Side-chain replacements in a minibinder against a bacterial VRR-NUC domain-containing protein

The target, a bacterial VRR-NUC domain-containing protein: MTEQQIQKEIIKYLESIGAYTIKTIRTNRAGTPDIIACLDGKFIAIEVKRKGNKPTPLQLAKIEQIRASGGIAFIAYSKDDVVKCLSGSF

The starting binder, 90 residues long: DETLEEEAERYERFFSNLREEAARLKLSAEQYERLARAVFAYMQAFGEYAEEEKKEGASERTLAILAFIFTTMFNAYAFFASKAEELRRQ

Computed backbone of the complex, before any changes:
Amino acid sequence: MTEQQIQKEIIKYLESIGAYTIKTIRTNRAGTPDIIACLDGKFIAIEVKRKGNKPTPLQLAKIEQIRASGGIAFIAYSKDDVVKCLSGSF
Amino acid sequence: DETLEEEAERYERFFSNLREEAARLKLSAEQYERLARAVFAYMQAFGEYAEEEKKEGASERTLAILAFIFTTMFNAYAFFASKAEELRRQ
């Protein structure tokens, strides 16, 4: 699957469980996560990667900044990764 | 293709939904603080993106819209931080 197809699957899942989501399009050079969502009063940020591709150091740094601040933030290679990460956070 | 103005409207709606959901769930001071810090971290990442756009010669119109998006994030952060502080005084 392409990265865009994985993003669509993740957004569909998130919205099916009640999240309000946006896909960020213009911020990729800054390492800003591809998807942000609000669900049950929580801020969620997701960087999406194809299997075999690694996040850049900048992408990892942004994910860690949000996570260290108390947000839910992670790298996902599939919808199943999102399901697993969110089940551990709720 | 989505315009930058349309993207800005999605950010505004996102943070409005996040504020409304947090208020409805009657979050604790700690939960509001975590939310404030997560939004602040994301806002900082967005600010770095906006600075890179400025360095690369973005139009004044583009920079004004990016500043509006940043302000939307700041207003959400400030609301959550204020709620956290209010609850801690109780």

The site centres on target strands bearing Y20, I22, I36, C38 and F43. Around them lie the target's T24–P33 loop, its D40–G41 turn and a helix carrying K62, Q65, I66 and S69. The binder meets this surface with its first two helices.

All structures and binding changes here are computed predictions, not laboratory measurements. Each step alters the parent, the best design so far. Replacements are always in the binder, and target residues are marked as such.

1. How do T3→E, R10→Q and L18→M alter the interaction? It is predicted to strengthen, and this variant becomes the parent. On the first helix, E3 now rests against target I25, while Q10 stays on target I22 but gives up arginine's backbone hydrogen bond to target K23. M18 reaches beyond target C38 to F43. The added packing may help, though no single replacement can be credited.

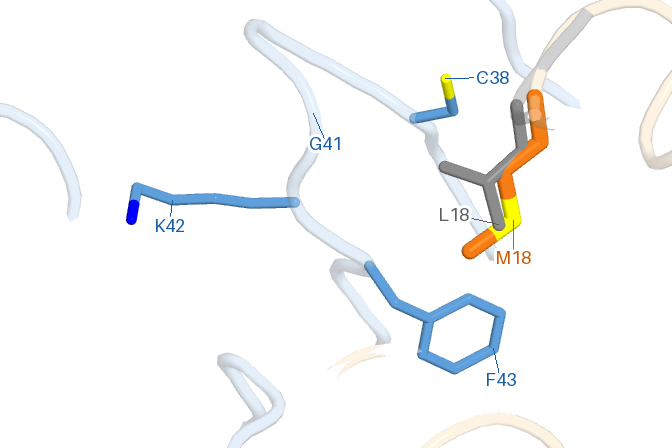
L18→M, with the old side chain gray, the new one orange, and target C38, G41, K42 and F43 blue. The close-ups each come from a single predicted structure, whose polar contacts are dashed; the description keeps to bonds found in a majority of the models.

2. Is binding preserved with R34→Q, A38→T and A45→I? Preserved and improved, the prediction says, and all three are carried forward. On the second helix, Q34 settles against target G70. T38 keeps alanine's contact with target F43 and adds hydrogen bonds to target S69 and G71. I45 spreads from target K62 to T32, Q65 and I66. The larger side chains plausibly fill space the alanines leave empty.

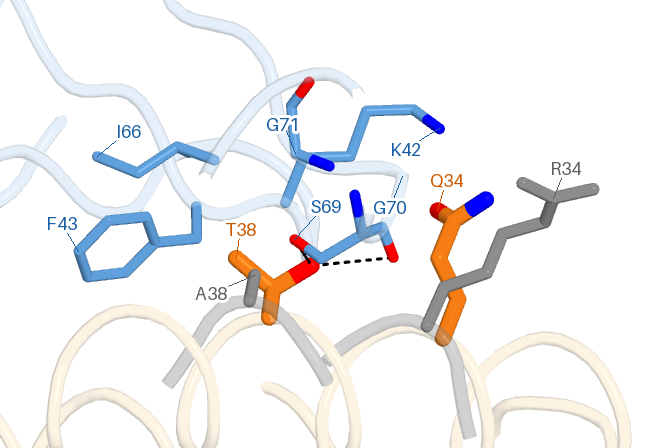
A38→T and R34→Q with target F43, S69, G70 and G71.

3. Would Y11→L, F14→M and L25→K make a stronger or a weaker candidate? Far weaker, by prediction, so the parent stays. In the parent, Y11 and F14 cover target I22 and I36, and L25 lies against target D40. The variant cannot be placed reliably, so lost aromatic packing is only a possible cause.

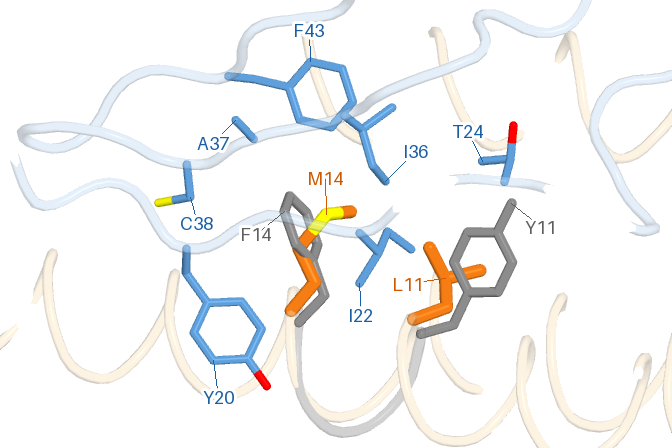
F14→M and Y11→L, overlaid on the parent's pose, with target Y20, I22, I36 and F43.

4. What do E21→Q, F46→Y and Y49→A do to the interaction? They leave it about the same in the model and are not kept. Q21 removes a negative charge beside target D40 and adds backbone hydrogen bonds. Y46 touches target T27 as phenylalanine does, while A49 loses tyrosine's hydrogen bonds to target R26. Gain and loss may cancel.

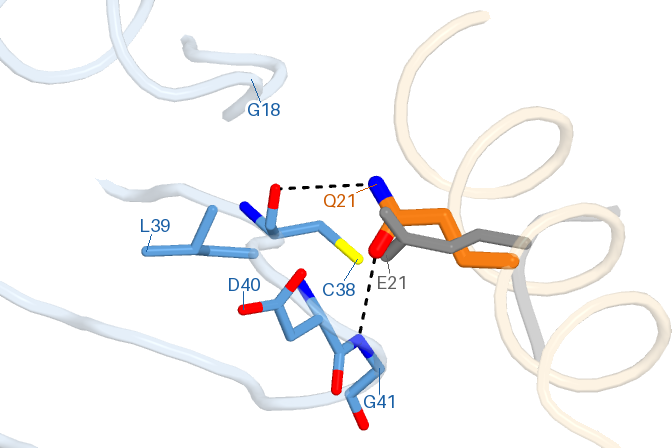
E21→Q with target C38, L39, D40 and G41.

5. Does binding hold up with E7→D, F14→R and E53→Q? No, predicted binding falls sharply, and no dependable complex emerges. The parent's E7 hydrogen-bonds to the target backbone at I25–T27, and E53 pairs with target R26 and R29. Shortening one and neutralizing the other could loosen that loop, while R14 would bring charge into a hydrophobic patch.

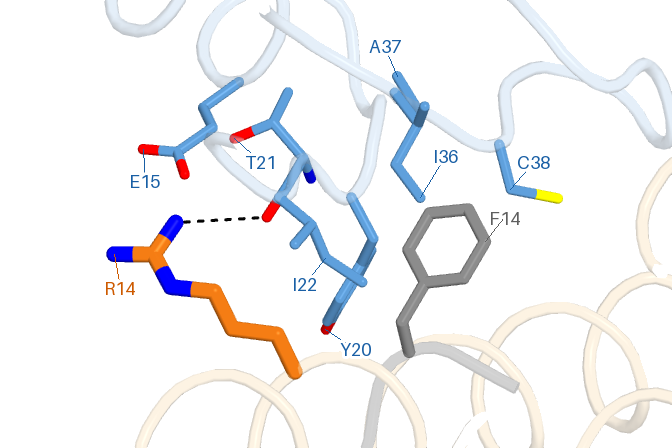
F14→R with target Y20, I22, I36 and C38.

6. Is a variant with F14→Q, L25→F and Y42→R stronger or weaker? Much weaker, the model suggests, and its placement is uncertain. The parent's F14 and Y42 both press on target I36 and F43, a nonpolar surface that glutamine and arginine probably suit poorly. The part played by F25 is unclear.

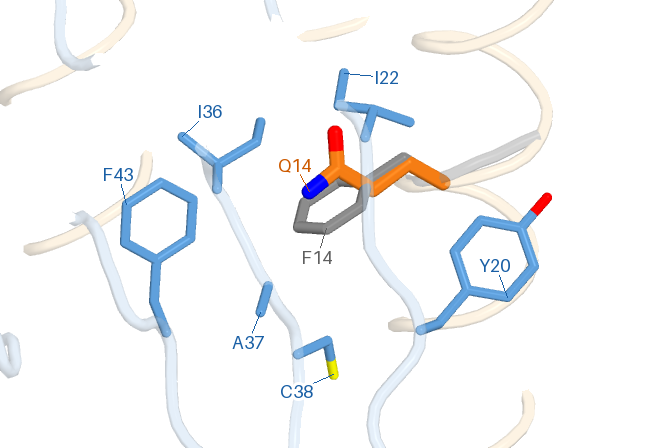
F14→Q, overlaid on the parent's pose, with target Y20, I22, I36 and F43.

7. How do E7→V, L25→D and Y42→M affect the interaction? It is greatly diminished in the prediction. V7 touches target I25 but cannot make glutamate's hydrogen bonds to the loop. D25 loses leucine's contact with target D40, perhaps through charge repulsion. M42 keeps target F43 but trades I36 for I66.

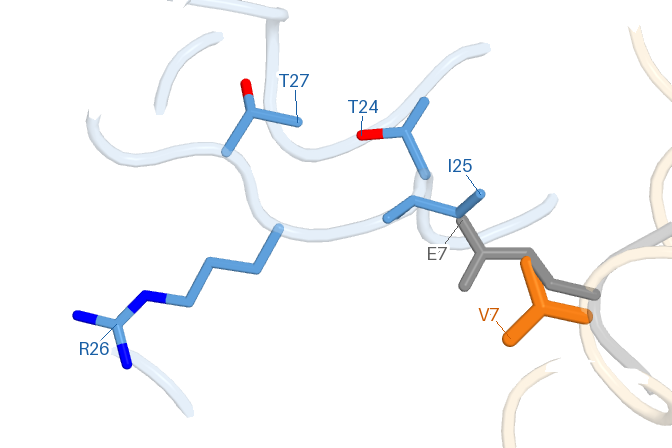
E7→V with target T24, I25, R26 and T27.

8. Is binding retained with F14→D, L35→F and Y42→M? No, it is expected to drop steeply. Of the broad patch under F14, D14 reaches only target I22. F35 gains packing around target C38 and F43, and M42 retains target I36 and F43, but this apparently cannot offset a carboxylate in place of the ring.

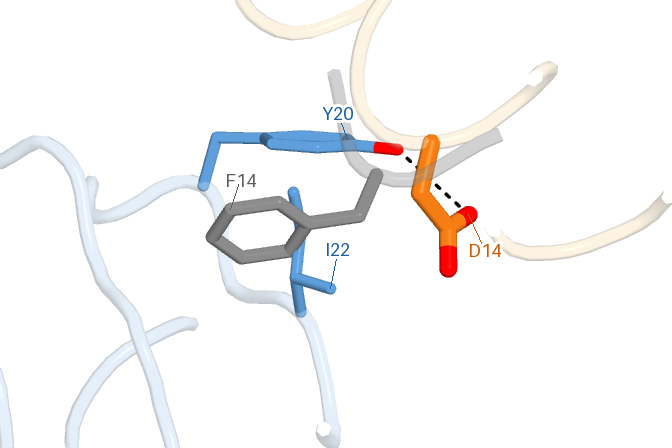
F14→D, with the parent overlaid on the new pose, beside target Y20 and I22.

9. Would L4→Q, L25→Y and R37→K strengthen or weaken the candidate? They weaken its predicted binding greatly. Q4 largely loses leucine's contact with target R26, and binder D1 loses its salt bridge to that arginine. Y25 adds a hydrogen bond to target D40, and K37, like arginine, only grazes target S69. A looser hold on the target loop may contribute, but the contacts hardly explain so large a drop.

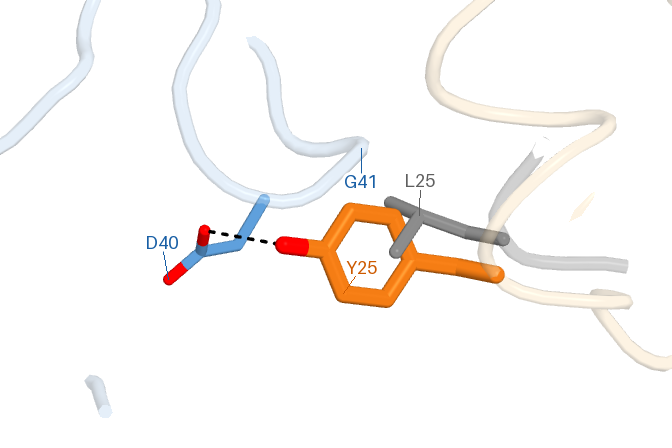
L25→Y with target D40 and G41.

10. How does the interaction respond to D1→Y, F14→M and A41→Y? It is computed to be much weaker. Y1 forfeits the salt bridge to target R26, and Y41 leans on target S69, which alanine scarcely reaches. M14 touches the same target residues as phenylalanine, though a flexible chain may fit them less snugly than a flat ring.

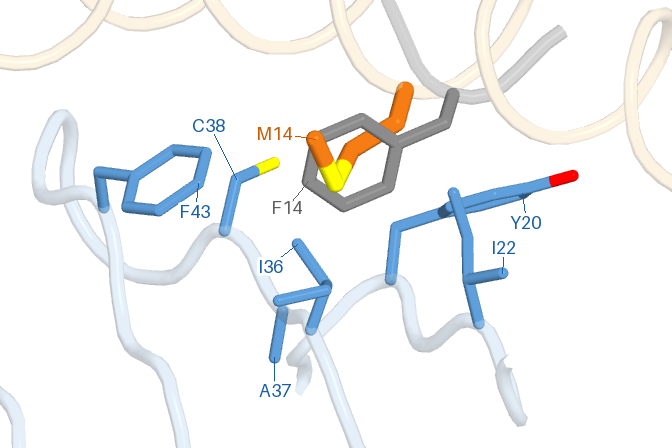
F14→M with target Y20, I22, I36, C38 and F43.

11. Is binding preserved with E7→S, R13→Q and I45→N? No, the model has it reduced. S7 seems too short to bond to the target's I25–T27 backbone. N45 gains a hydrogen bond to the backbone of target K62 but gives up packing on T32, Q65 and I66. Closer contact between Q13 and target Y20 apparently does not compensate.

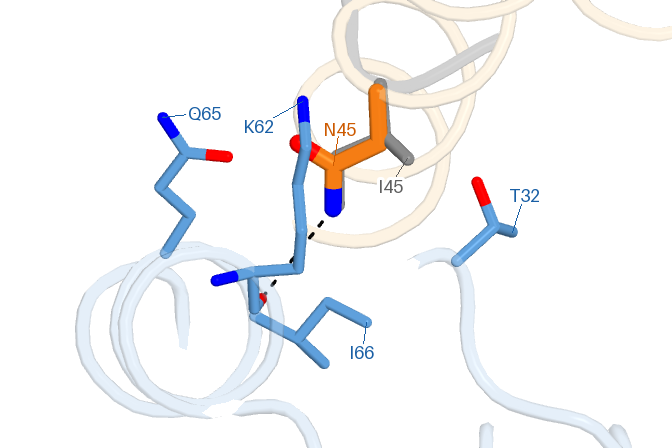
I45→N with target T32, K62, Q65 and I66.

12. Do Y42→L, I45→M and Y49→L give a stronger or a weaker candidate? Neither; it is predicted to be about equivalent, and the parent stays. L42 keeps target F43 but not I36, and M45 still covers target K62, Q65 and I66. L49 loses the hydrogen bonds to target R26 and lies on T27 and A30. These positions seem to tolerate other hydrophobic shapes.

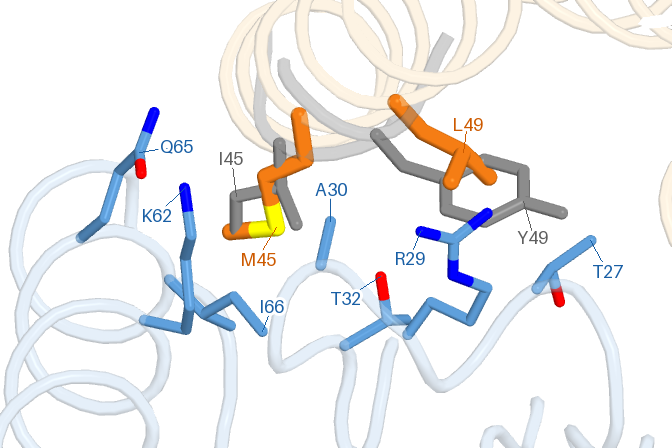
I45→M and Y49→L with target T27, A30, K62, Q65 and I66.

13. What happens to the interaction with D1→Y, M18→R and L25→N? It is predicted to weaken severely, with no trustworthy bound arrangement. R18 would put a charge where methionine meets target C38 and F43. Y1 cannot form the salt bridge to target R26, and N25 offers target D40 less surface than leucine. Any of these could contribute.

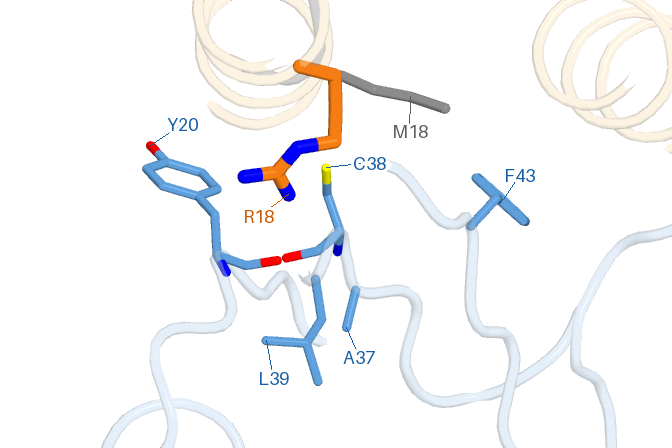
M18→R, overlaid on the parent's pose, with target Y20, C38 and F43.

14. Is binding maintained with N17→L, Y42→W and Y49→E? Yes, predicted binding is essentially preserved, and the parent remains. L17 stays on target Y20. W42 extends from target I36 and F43 to T24, T32, P33 and I66. E49 exchanges hydrogen bonds to target R26 for others to R29, A30 and T32. Binder E3 and E7 lose some loop packing, possibly offsetting the gains.

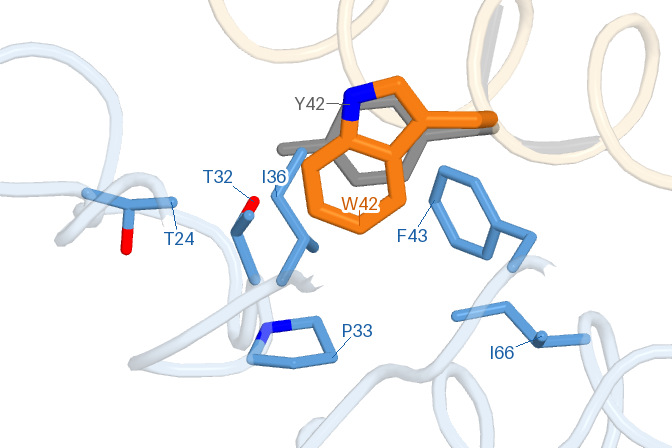
Y42→W with target T24, T32, P33, I36, F43 and I66.

15. Would a binder with Y11→L, L25→F and L35→E be stronger or weaker? Far weaker, as modelled, and it finds no reliable position. L11 lacks the hydroxyl that bonds to target T27, and E35 would place a charge near target F43, which leucine only brushes. F25 adds bulk beside target D40. Their effects cannot be separated.

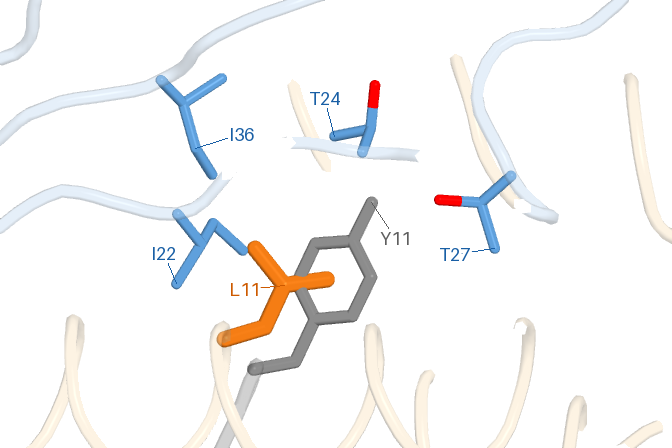
Y11→L, overlaid on the parent's pose, with target I22, T24, T27 and I36.

16. How do M18→L, E21→Q and A50→V alter the interaction? It is enhanced in the prediction, and this becomes the parent. Q21 hydrogen-bonds along the target backbone from C38 to G41, whereas glutamate bonds only to G41 and sits near the like charge of target D40. The restored L18 keeps target C38 and swaps F43 for G41, while position 50 still makes no lasting contact. Q21 is a plausible contributor, although it brings no net gain with different partners in step 4.

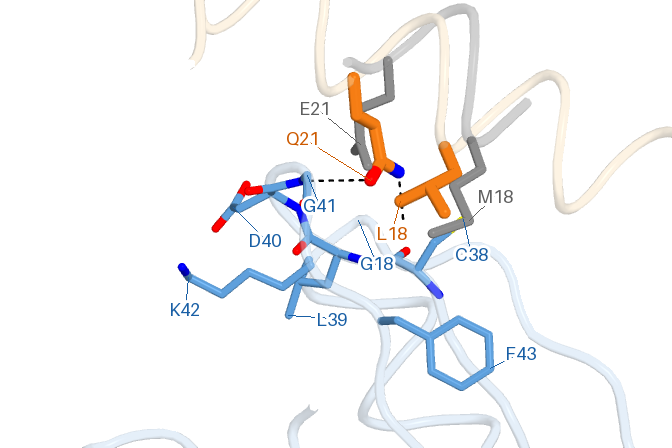
E21→Q and M18→L with target C38, L39, D40, G41 and F43.

17. Does binding hold with L25→Q, L35→K and Q44→R? No, it is expected to be far weaker, and the complex cannot be modelled with confidence. Q25 replaces the leucine lying on target D40, and R44 the glutamine bonded to target Q65. K35 would sit near target K42, so repulsion is one possibility.

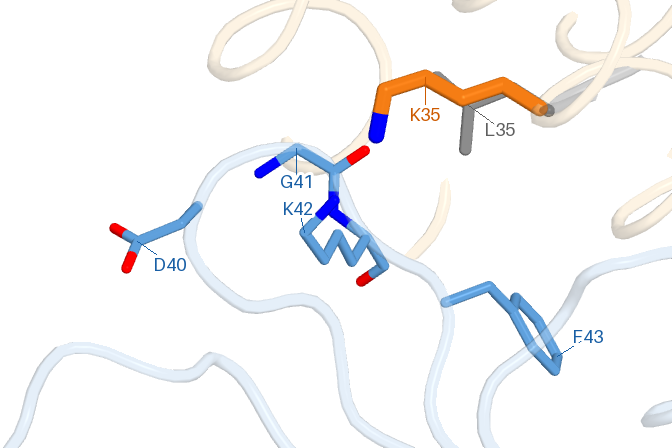
L35→K, overlaid on the parent's pose, with target G41, K42 and F43.

18. Would Y11→L, Q21→M and Y49→M make a stronger or a weaker candidate? Weaker, the prediction suggests. L11 keeps target I22 but loses T27 and I36. M21 still lies along target C38–G41, without glutamine's hydrogen bonds, and M49 drops those to target R26. All three remove polar links, which may explain the decline.

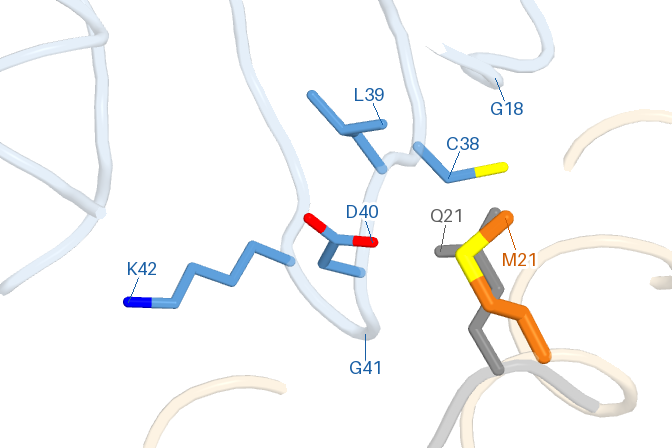
Q21→M with target C38, L39, D40 and G41.

19. How do F14→P, T38→S and F46→Y change the interaction? It is predicted to be greatly diminished, with no credible placement, so the parent stands. Proline removes the ring from the target's strands and probably distorts the first helix. S38 keeps a hydroxyl but loses a methyl near target F43, while Y46, beside target T27, appears tolerated in step 4.

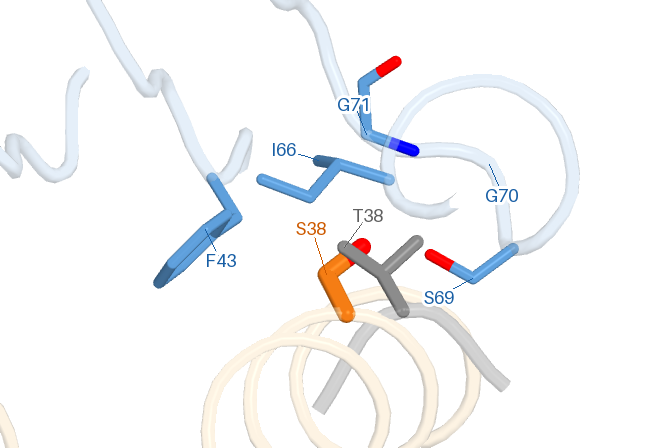
T38→S with target F43, S69, G70 and G71.

The best design comes from step 16 and is predicted to bind far better than the start. It carries T3→E, R10→Q, E21→Q, R34→Q, A38→T, A45→I and A50→V.

Its sequence: DEELEEEAEQYERFFSNLREQAARLKLSAEQYEQLARTVFAYMQIFGEYVEEEKKEGASERTLAILAFIFTTMFNAYAFFASKAEELRRQ

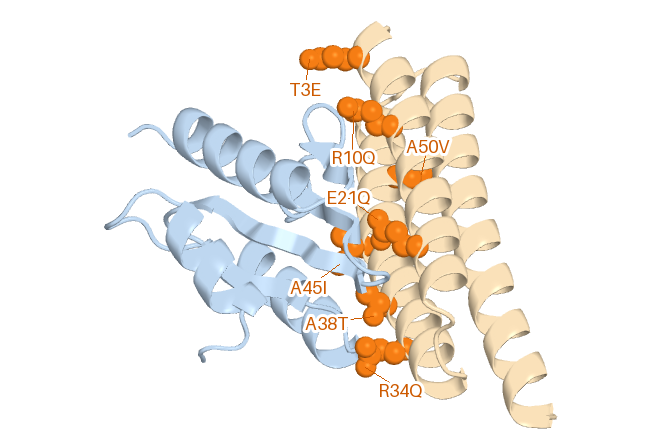
The final complex, with the target pale blue, the binder pale orange and side chains that differ from the start as orange spheres.

Because replacements come in groups, the preferences of single positions are inferences. On the binder's first helix, the predictions favor aromatic F14 and Y11 over the target's hydrophobic strands, with leucine or methionine at 18. They also favor side chains that bond to exposed backbone: E7 at target I25–T27 and neutral Q21 at target C38–G41. Binder D1 and L4 hold target R26.

On the second helix, they favor T38, which both packs and hydrogen-bonds, and isoleucine or methionine at 45 against the target helix. Position 42 accommodates tyrosine, leucine or tryptophan, and 49 is fairly permissive. Acidic E48, E53 and E56 complement target K62 and R29.

The predictions argue against charge at binder positions 14, 18 and 35, and against shortening E7. Every variant that replaces Y11, F14 or L25 is also predicted to bind worse, even when the new side chain is hydrophobic.